User: The target is the exodeoxyribonuclease 7 small subunit from Bacillota.

Target sequence: MAVKKLKSKMSRLETIAELLEEDNQEIEASMKLFAEGMKLIKECSADLDTIEGKITIMIDGEESEFEGSVEV

Starting minibinder: SGDRKRFLKIFETFIKALDKTAVEIQAKRAALIEMIETGAGGESLEKLEAKLATAEARIEQAKKQRKEMDAERAKLLN

Predicted structure:
Amino acid sequence: MAVKKLKSKMSRLETIAELLEEDNQEIEASMKLFAEGMKLIKECSADLDTIEGKITIMIDGEESEFEGSVEV
Amino acid sequence: SGDRKRFLKIFETFIKALDKTAVEIQAKRAALIEMIETGAGGESLEKLEAKLATAEARIEQAKKQRKEMDAERAKLLN
Repeated sequence: MAVKKLKSKMSRLETIAELLEEDNQEIEASMKLFAEGMKLIKECSADLDTIEGKITIMIDGEESEFEGSVEV
Repeated sequence: SGDRKRFLKIFETFIKALDKTAVEIQAKRAALIEMIETGAGGESLEKLEAKLATAEARIEQAKKQRKEMDAERAKLLN
């Protein structure tokens, strides 16, 4: 659930980033996108802390295996 | 991780866009001040002053968001 919501929020953030890169954005539209984007950034940051905290806790007992070579 | 790297790149795009937008707001603020001082533009002083207040609020919003983005990016890098 949390990982799936993180991926959805990141996809929305990437869409917002594409809109912000467009040269035809008005200031008011950009400021609304920044506000939404900032909210999502904070949520994604918290989600990553939670996921990485879970991964770190589970892996501390097998720390050498994770640090040695494994992605994810 | 891959997700962390993706997220950091999103930060860079947002920071660049925010800095560019802040420059545009400052340019609009300067233009509004000039219109108020010269009487150009045909809009009432009341409307120009309202637009100026909005531009100034947007500048402060952008500054706050920039600081918050820097703080969140720093957390991610550490």

Advisor: All structures here, and all judgments of whether an edit strengthens, weakens or preserves binding, are computed rather than measured.

User: What does F14A do in the binder's first helix?

Advisor: F14 lies among target residues L13, I16, A17, L20, G37 and I41. The edit is predicted to be deleterious, so the starting design remains the baseline. A14 only grazes the target's F34, and its methyl group probably leaves empty much of the hydrophobic space that the ring fills.

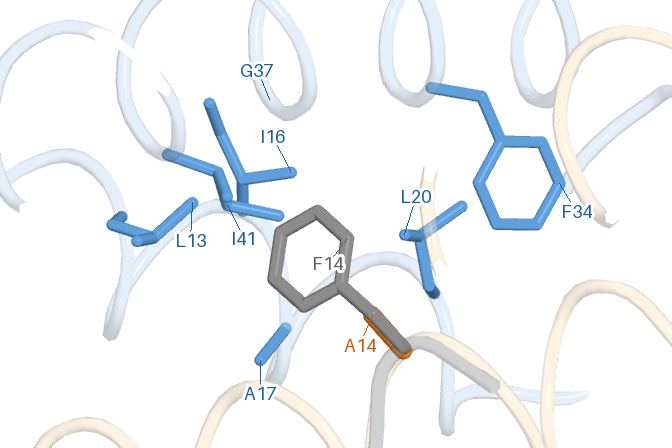
F14A is shown among target L13, I16, A17, L20, F34, G37 and I41, with the old side chain gray, the new one orange and target residues blue. Each close-up shows one of several predicted models, with close polar atoms joined by dashes; the text goes by what most predictions agree on, which may be fewer bonds.

User: What about R58M, in the second helix?

Advisor: R58 forms a salt bridge with target E28 and rests against target M31. This variant is predicted to be neutral and is not kept. M58 touches the target's I27 and M31, so added nonpolar contact may offset the lost charge pair.

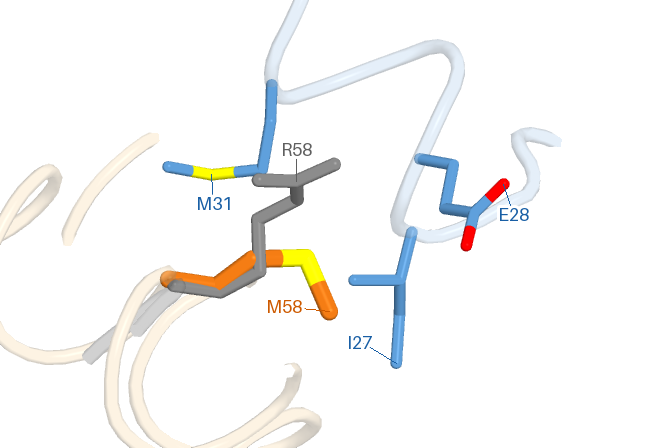
R58M is shown beside target I27, E28 and M31.

User: How does R6K+L18I fare?

Advisor: R6 touches target M10 and pairs with target E14, while L18 meets target F34. The variant ties with the baseline in silico, and neither edit is retained. Both replacements preserve those contacts, probably because each keeps its predecessor's chemistry, and binder F7 also reaches target M10.

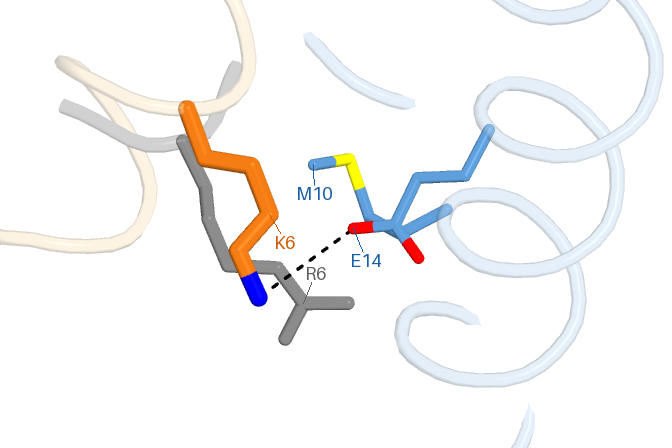
R6K appears with target M10 and E14.

User: And shortening an acidic side chain with E68D?

Advisor: E68, on the second helix, lies against target M38 and forms a salt bridge with target K42. Affinity is expected to stay about the same, so the baseline stands. D68 makes both contacts, suggesting that a shorter reach suffices.

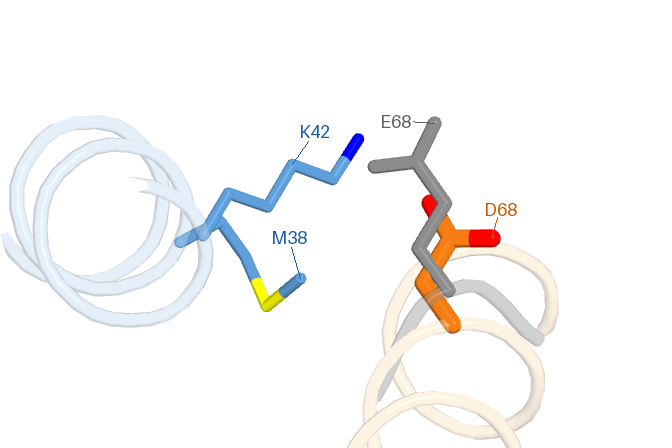
E68D is drawn with target M38 and K42.

User: What happens with I25V?

Advisor: I25, on the first helix, contacts the target's I27. The edit comes out level in the prediction and is set aside. Valine still meets that residue, so the extra carbon of isoleucine seems dispensable.

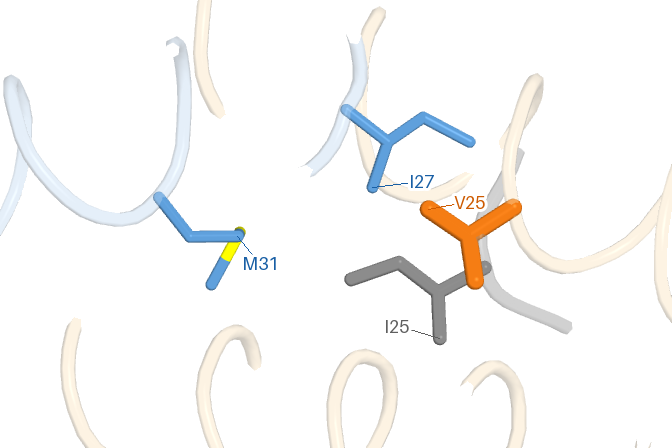
I25V is shown near target I27 and M31.

User: What if R6V removes a positive charge?

Advisor: R6 has its contact with target M10 and its salt bridge to target E14. The predicted effect is neutral, and R6 stays. V6 keeps only the M10 contact, while binder R58 gains contact with target I27 and E28. The salt bridge may contribute little, as is common where water competes for charged groups.

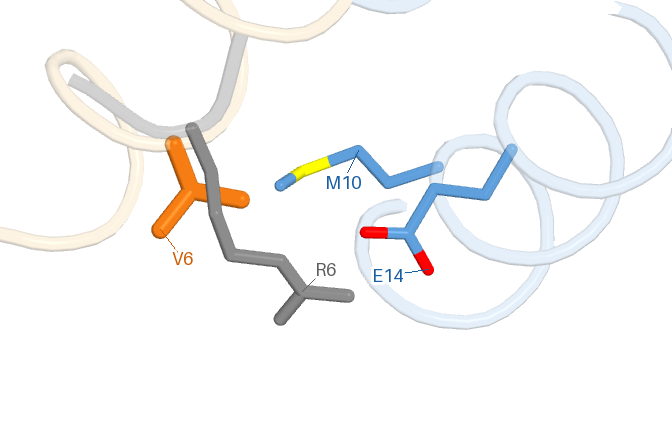
R6V appears beside target M10 and E14.

User: How does R4H+L76I compare?

Advisor: R4, early in the first helix, pairs with target E52, and L76, late in the second, skims target L48. The variant matches the baseline in silico and is not adopted. H4 trades the salt bridge for contact with target L48, perhaps an even exchange, and I76 just brushes target S45. Binder R58 also shifts its packing from target M31 to E28.

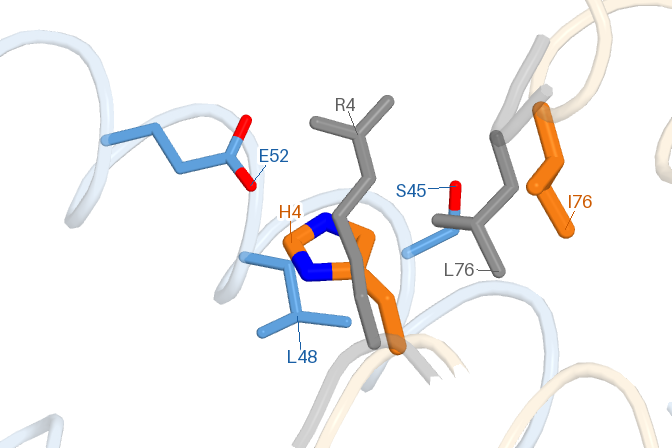
R4H+L76I is shown with target S45, L48 and E52.

User: What about two tyrosines, F14Y+E68Y?

Advisor: F14 occupies the hydrophobic patch around target L13, L20 and I41, and E68 meets target M38 and K42. Together the edits are predicted to be neutral, leaving the baseline unchanged. Y14 touches target L20, F34, G37 and I41 and hydrogen-bonds to the backbone of F34 and M38. Y68 keeps both neighbors without the salt bridge. Binder Q65 gains target M38, and binder M69 replaces E72 against target I41. Given the alanine result, retaining a large ring at position 14 may be what matters.

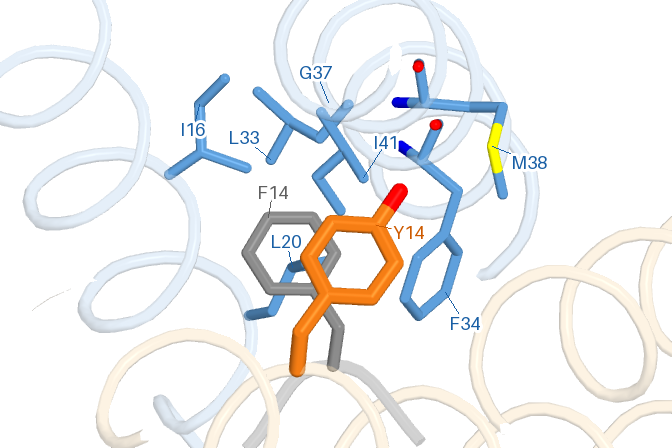
F14Y is drawn among target I16, L20, L33, F34, G37, M38 and I41.

User: What does T13Y do?

Advisor: T13, on the first helix, sits against target A17 and E21. No real change in affinity is expected, and the edit is dropped. Y13 touches the same pair, so the ring apparently finds nothing new to grip. Elsewhere, binder D3 and R58 add contact with target M10 and E28, respectively.

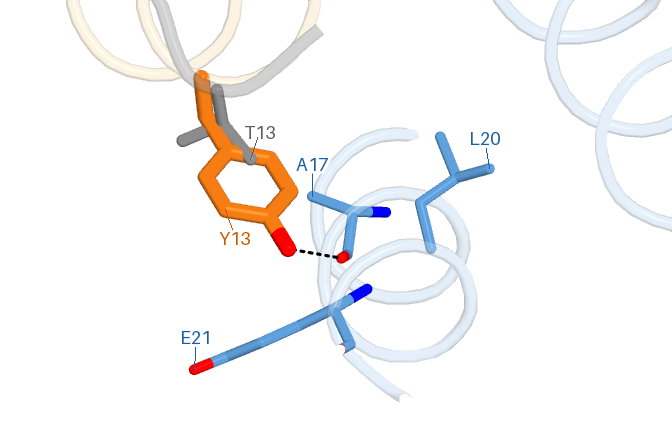
T13Y appears with target A17, L20 and E21.

User: And F7L?

Advisor: F7, on the first helix, contacts target L13, I41, C44, S45 and L48. The variant comes out even in the prediction, so F7 remains. L7 reaches only target M10 and C44, and binder R58 loses target M31. The contacts do not explain why this loss is tolerated.

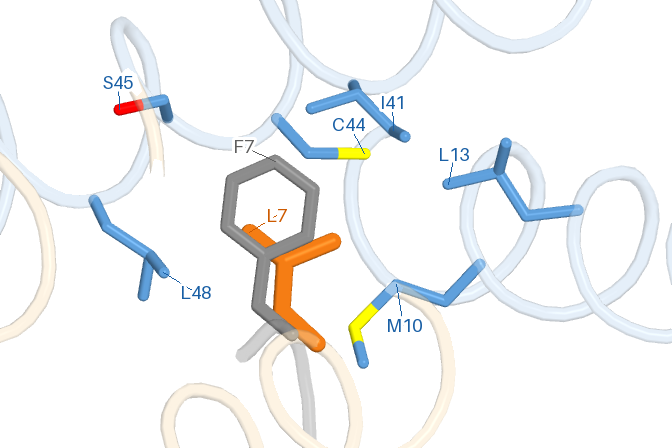
F7L is shown amid target M10, L13, I41, C44, S45 and L48.

User: What comes of introducing a charge with I25R?

Advisor: I25 leans on target I27. The edit is predicted to be neutral and is not carried forward. R25 only skims target M31 and F34, and binder Q61 loses target M31. Binder R58 picks up target I27, which may compensate.

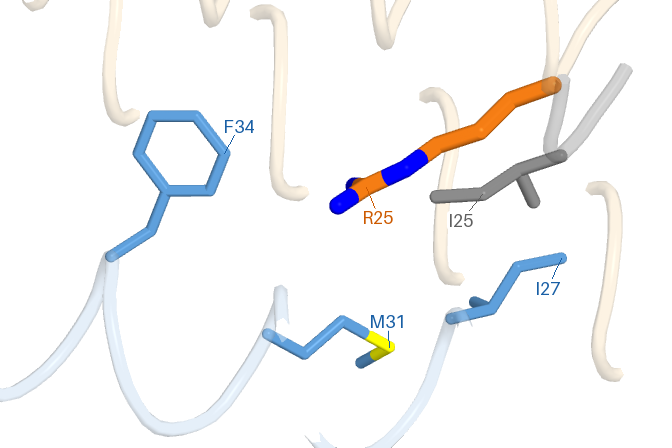
R25 from the I25R edit is drawn near target I27, M31 and F34.

User: How does F7Y+Q65L do?

Advisor: F7 sits in the patch around target I41, C44 and L48, while Q65, on the second helix, touches target F34. The complex is predicted to be about as stable as before, and the baseline holds. Y7 contacts target C44 and hydrogen-bonds to S45 and the backbone of I41. L65 lies against target F34 and M38. Both edits could be neutral, or their effects could cancel.

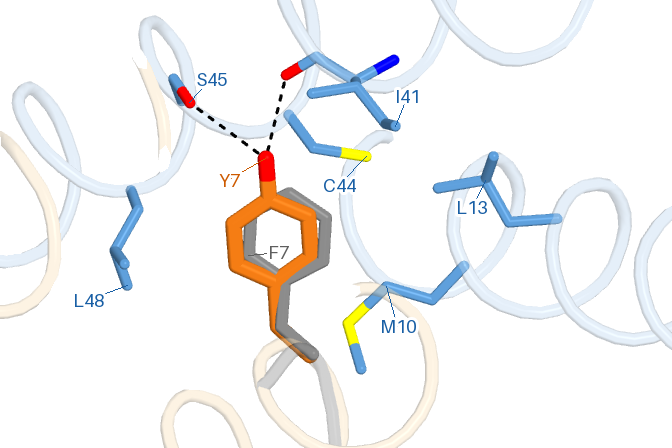
F7Y appears among target M10, L13, I41, C44, S45 and L48.

User: What about D3E?

Advisor: D3, near the binder's N-terminus, makes only glancing contact with target K7 and M10. The variant performs like the baseline in silico and is not kept. E3 is just as loosely engaged, so the longer side chain seems to add nothing.

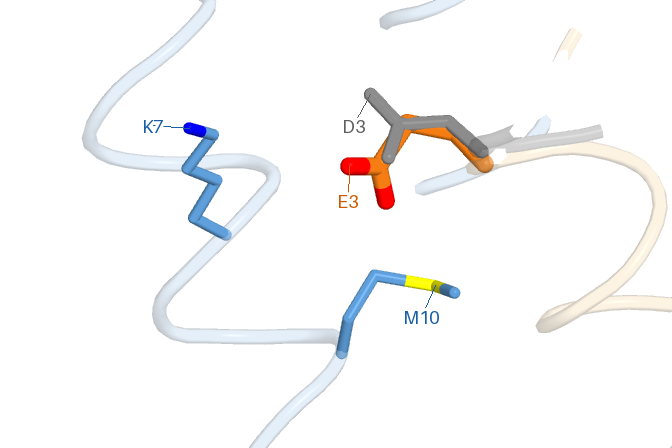
D3E is shown with target K7 and M10.

User: And R4H+K20M?

Advisor: R4 and K20, both on the first helix, form salt bridges with target E52 and D23, respectively. Expected affinity is essentially unchanged, so both original residues stay. H4 hydrogen-bonds to target E52, M20 finds no lasting partner, and binder R58 loses target M31. Neither salt bridge appears essential.

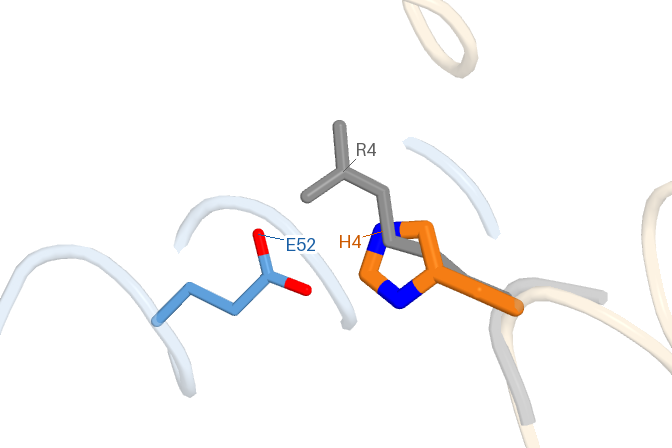
R4H is drawn beside target E52.

User: What happens with T13R+E72F?

Advisor: T13 touches target A17 and E21, and E72, on the second helix, lies against target M38, I41 and K42. This variant comes out far ahead in the prediction and becomes the baseline. R13 keeps target A17 and forms a salt bridge with E21, while F72 rests on target I41, K42 and S45. Arginine plausibly complements the nearby acid, and a phenyl ring may suit the nonpolar surface around target I41 better than a carboxylate does. Neither edit is tested alone, so the credit cannot be divided.

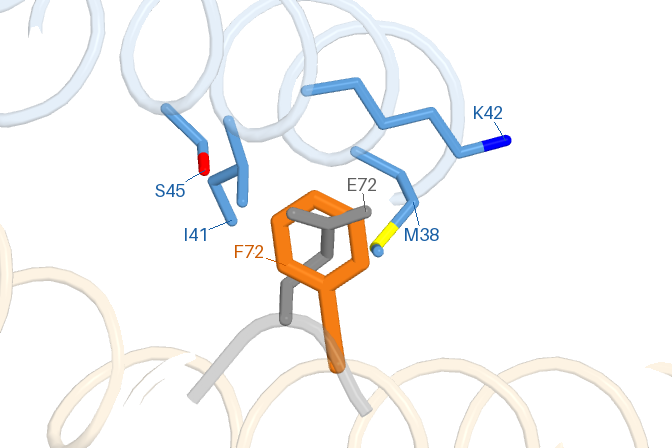
E72F appears with target M38, I41, K42 and S45.

User: What does L18F do on that baseline?

Advisor: L18, on the first helix, contacts target F34. The edit is predicted to be neutral and is left out. F18 meets the same residue, and binder R13 adds salt bridges to target E14 and E18. However, binder F14 and A17 lose target F34, and F14 also loses target A17. The larger ring may merely redistribute contacts.

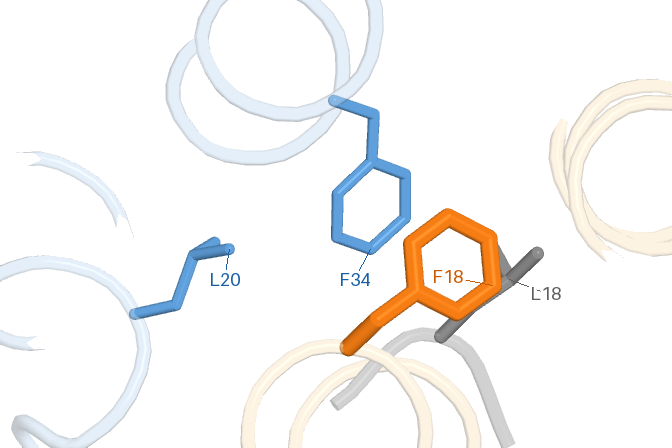
L18F is shown beside target L20 and F34.

User: How about Q65L as a single edit?

Advisor: In the current baseline, Q65 only brushes target M31, F34 and A35. The edit is expected to enhance affinity and joins T13R+E72F in the baseline. L65 settles against target F34 and M38, whose nonpolar side chains probably suit leucine better than an amide. It makes these contacts in the neutral F7Y+Q65L variant too, so either F7Y masks the benefit there or the benefit depends on T13R+E72F.

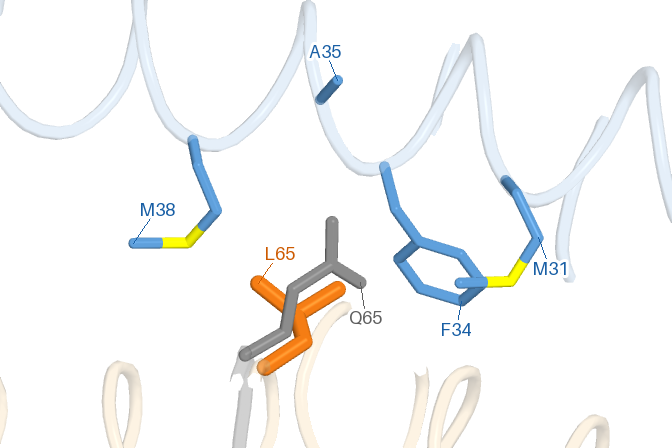
Q65L is drawn with target M31, F34, A35 and M38.

User: What does F11V do?

Advisor: F11, on the first helix, rests against target I41. The variant outperforms the baseline in silico, and the edit is carried forward. V11 hardly reaches that residue. Binder D3 gains target L6, and binder K75 forms a salt bridge with target D49 as binder R4 loses its own. Binder F7 and A17 lose target L48 and L20, respectively. A smaller side chain might let the helices settle differently, but the contacts offer no clear explanation.

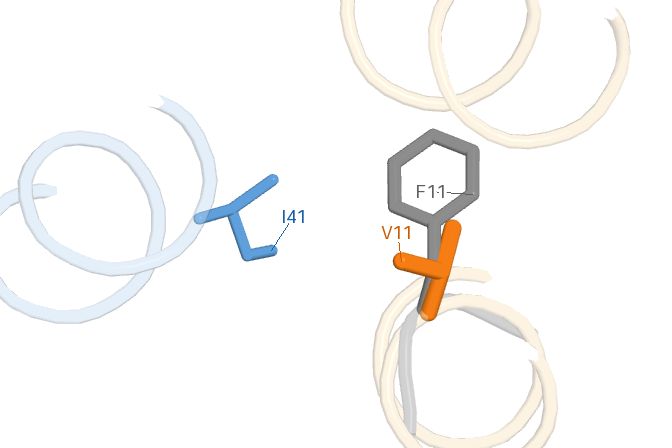
F11V appears next to target I41.

User: Which design ranks highest overall?

Advisor: The one carrying F11V+T13R+Q65L+E72F, which comes out far ahead of the start in the prediction and has a confidently modelled interface.

Its sequence: SGDRKRFLKIVERFIKALDKTAVEIQAKRAALIEMIETGAGGESLEKLEAKLATAEARIEQAKKLRKEMDAFRAKLLN

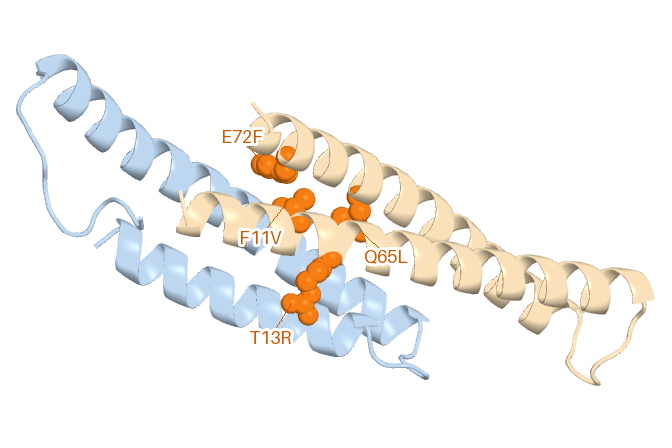
The whole final complex is shown with the target pale blue, the binder pale orange and side chains that differ from the start as orange spheres.

User: What does this target want from a binder?

Advisor: The predictions favor a hydrophobic face spread over two helices. Binder position 14 calls for a large ring against target L13, I16, L20, F34 and I41, with binder F7, I10, L18 and M69 extending the nonpolar contact. Leucine is favored over glutamine at 65, near target M38, and valine over phenylalanine at 11, at least alongside the other retained edits. The largest predicted gain comes from combining arginine at 13, facing target E21, with phenylalanine at 72, over target I41 and K42.

The salt bridges from binder positions 4, 6, 20, 58 and 68 appear replaceable in the variants tried, and positions 7 and 25 tolerate some change. The predictions argue against cutting position 14 down to alanine, and give no reason to add bulk that only touches the same target residues, as T13Y and L18F do.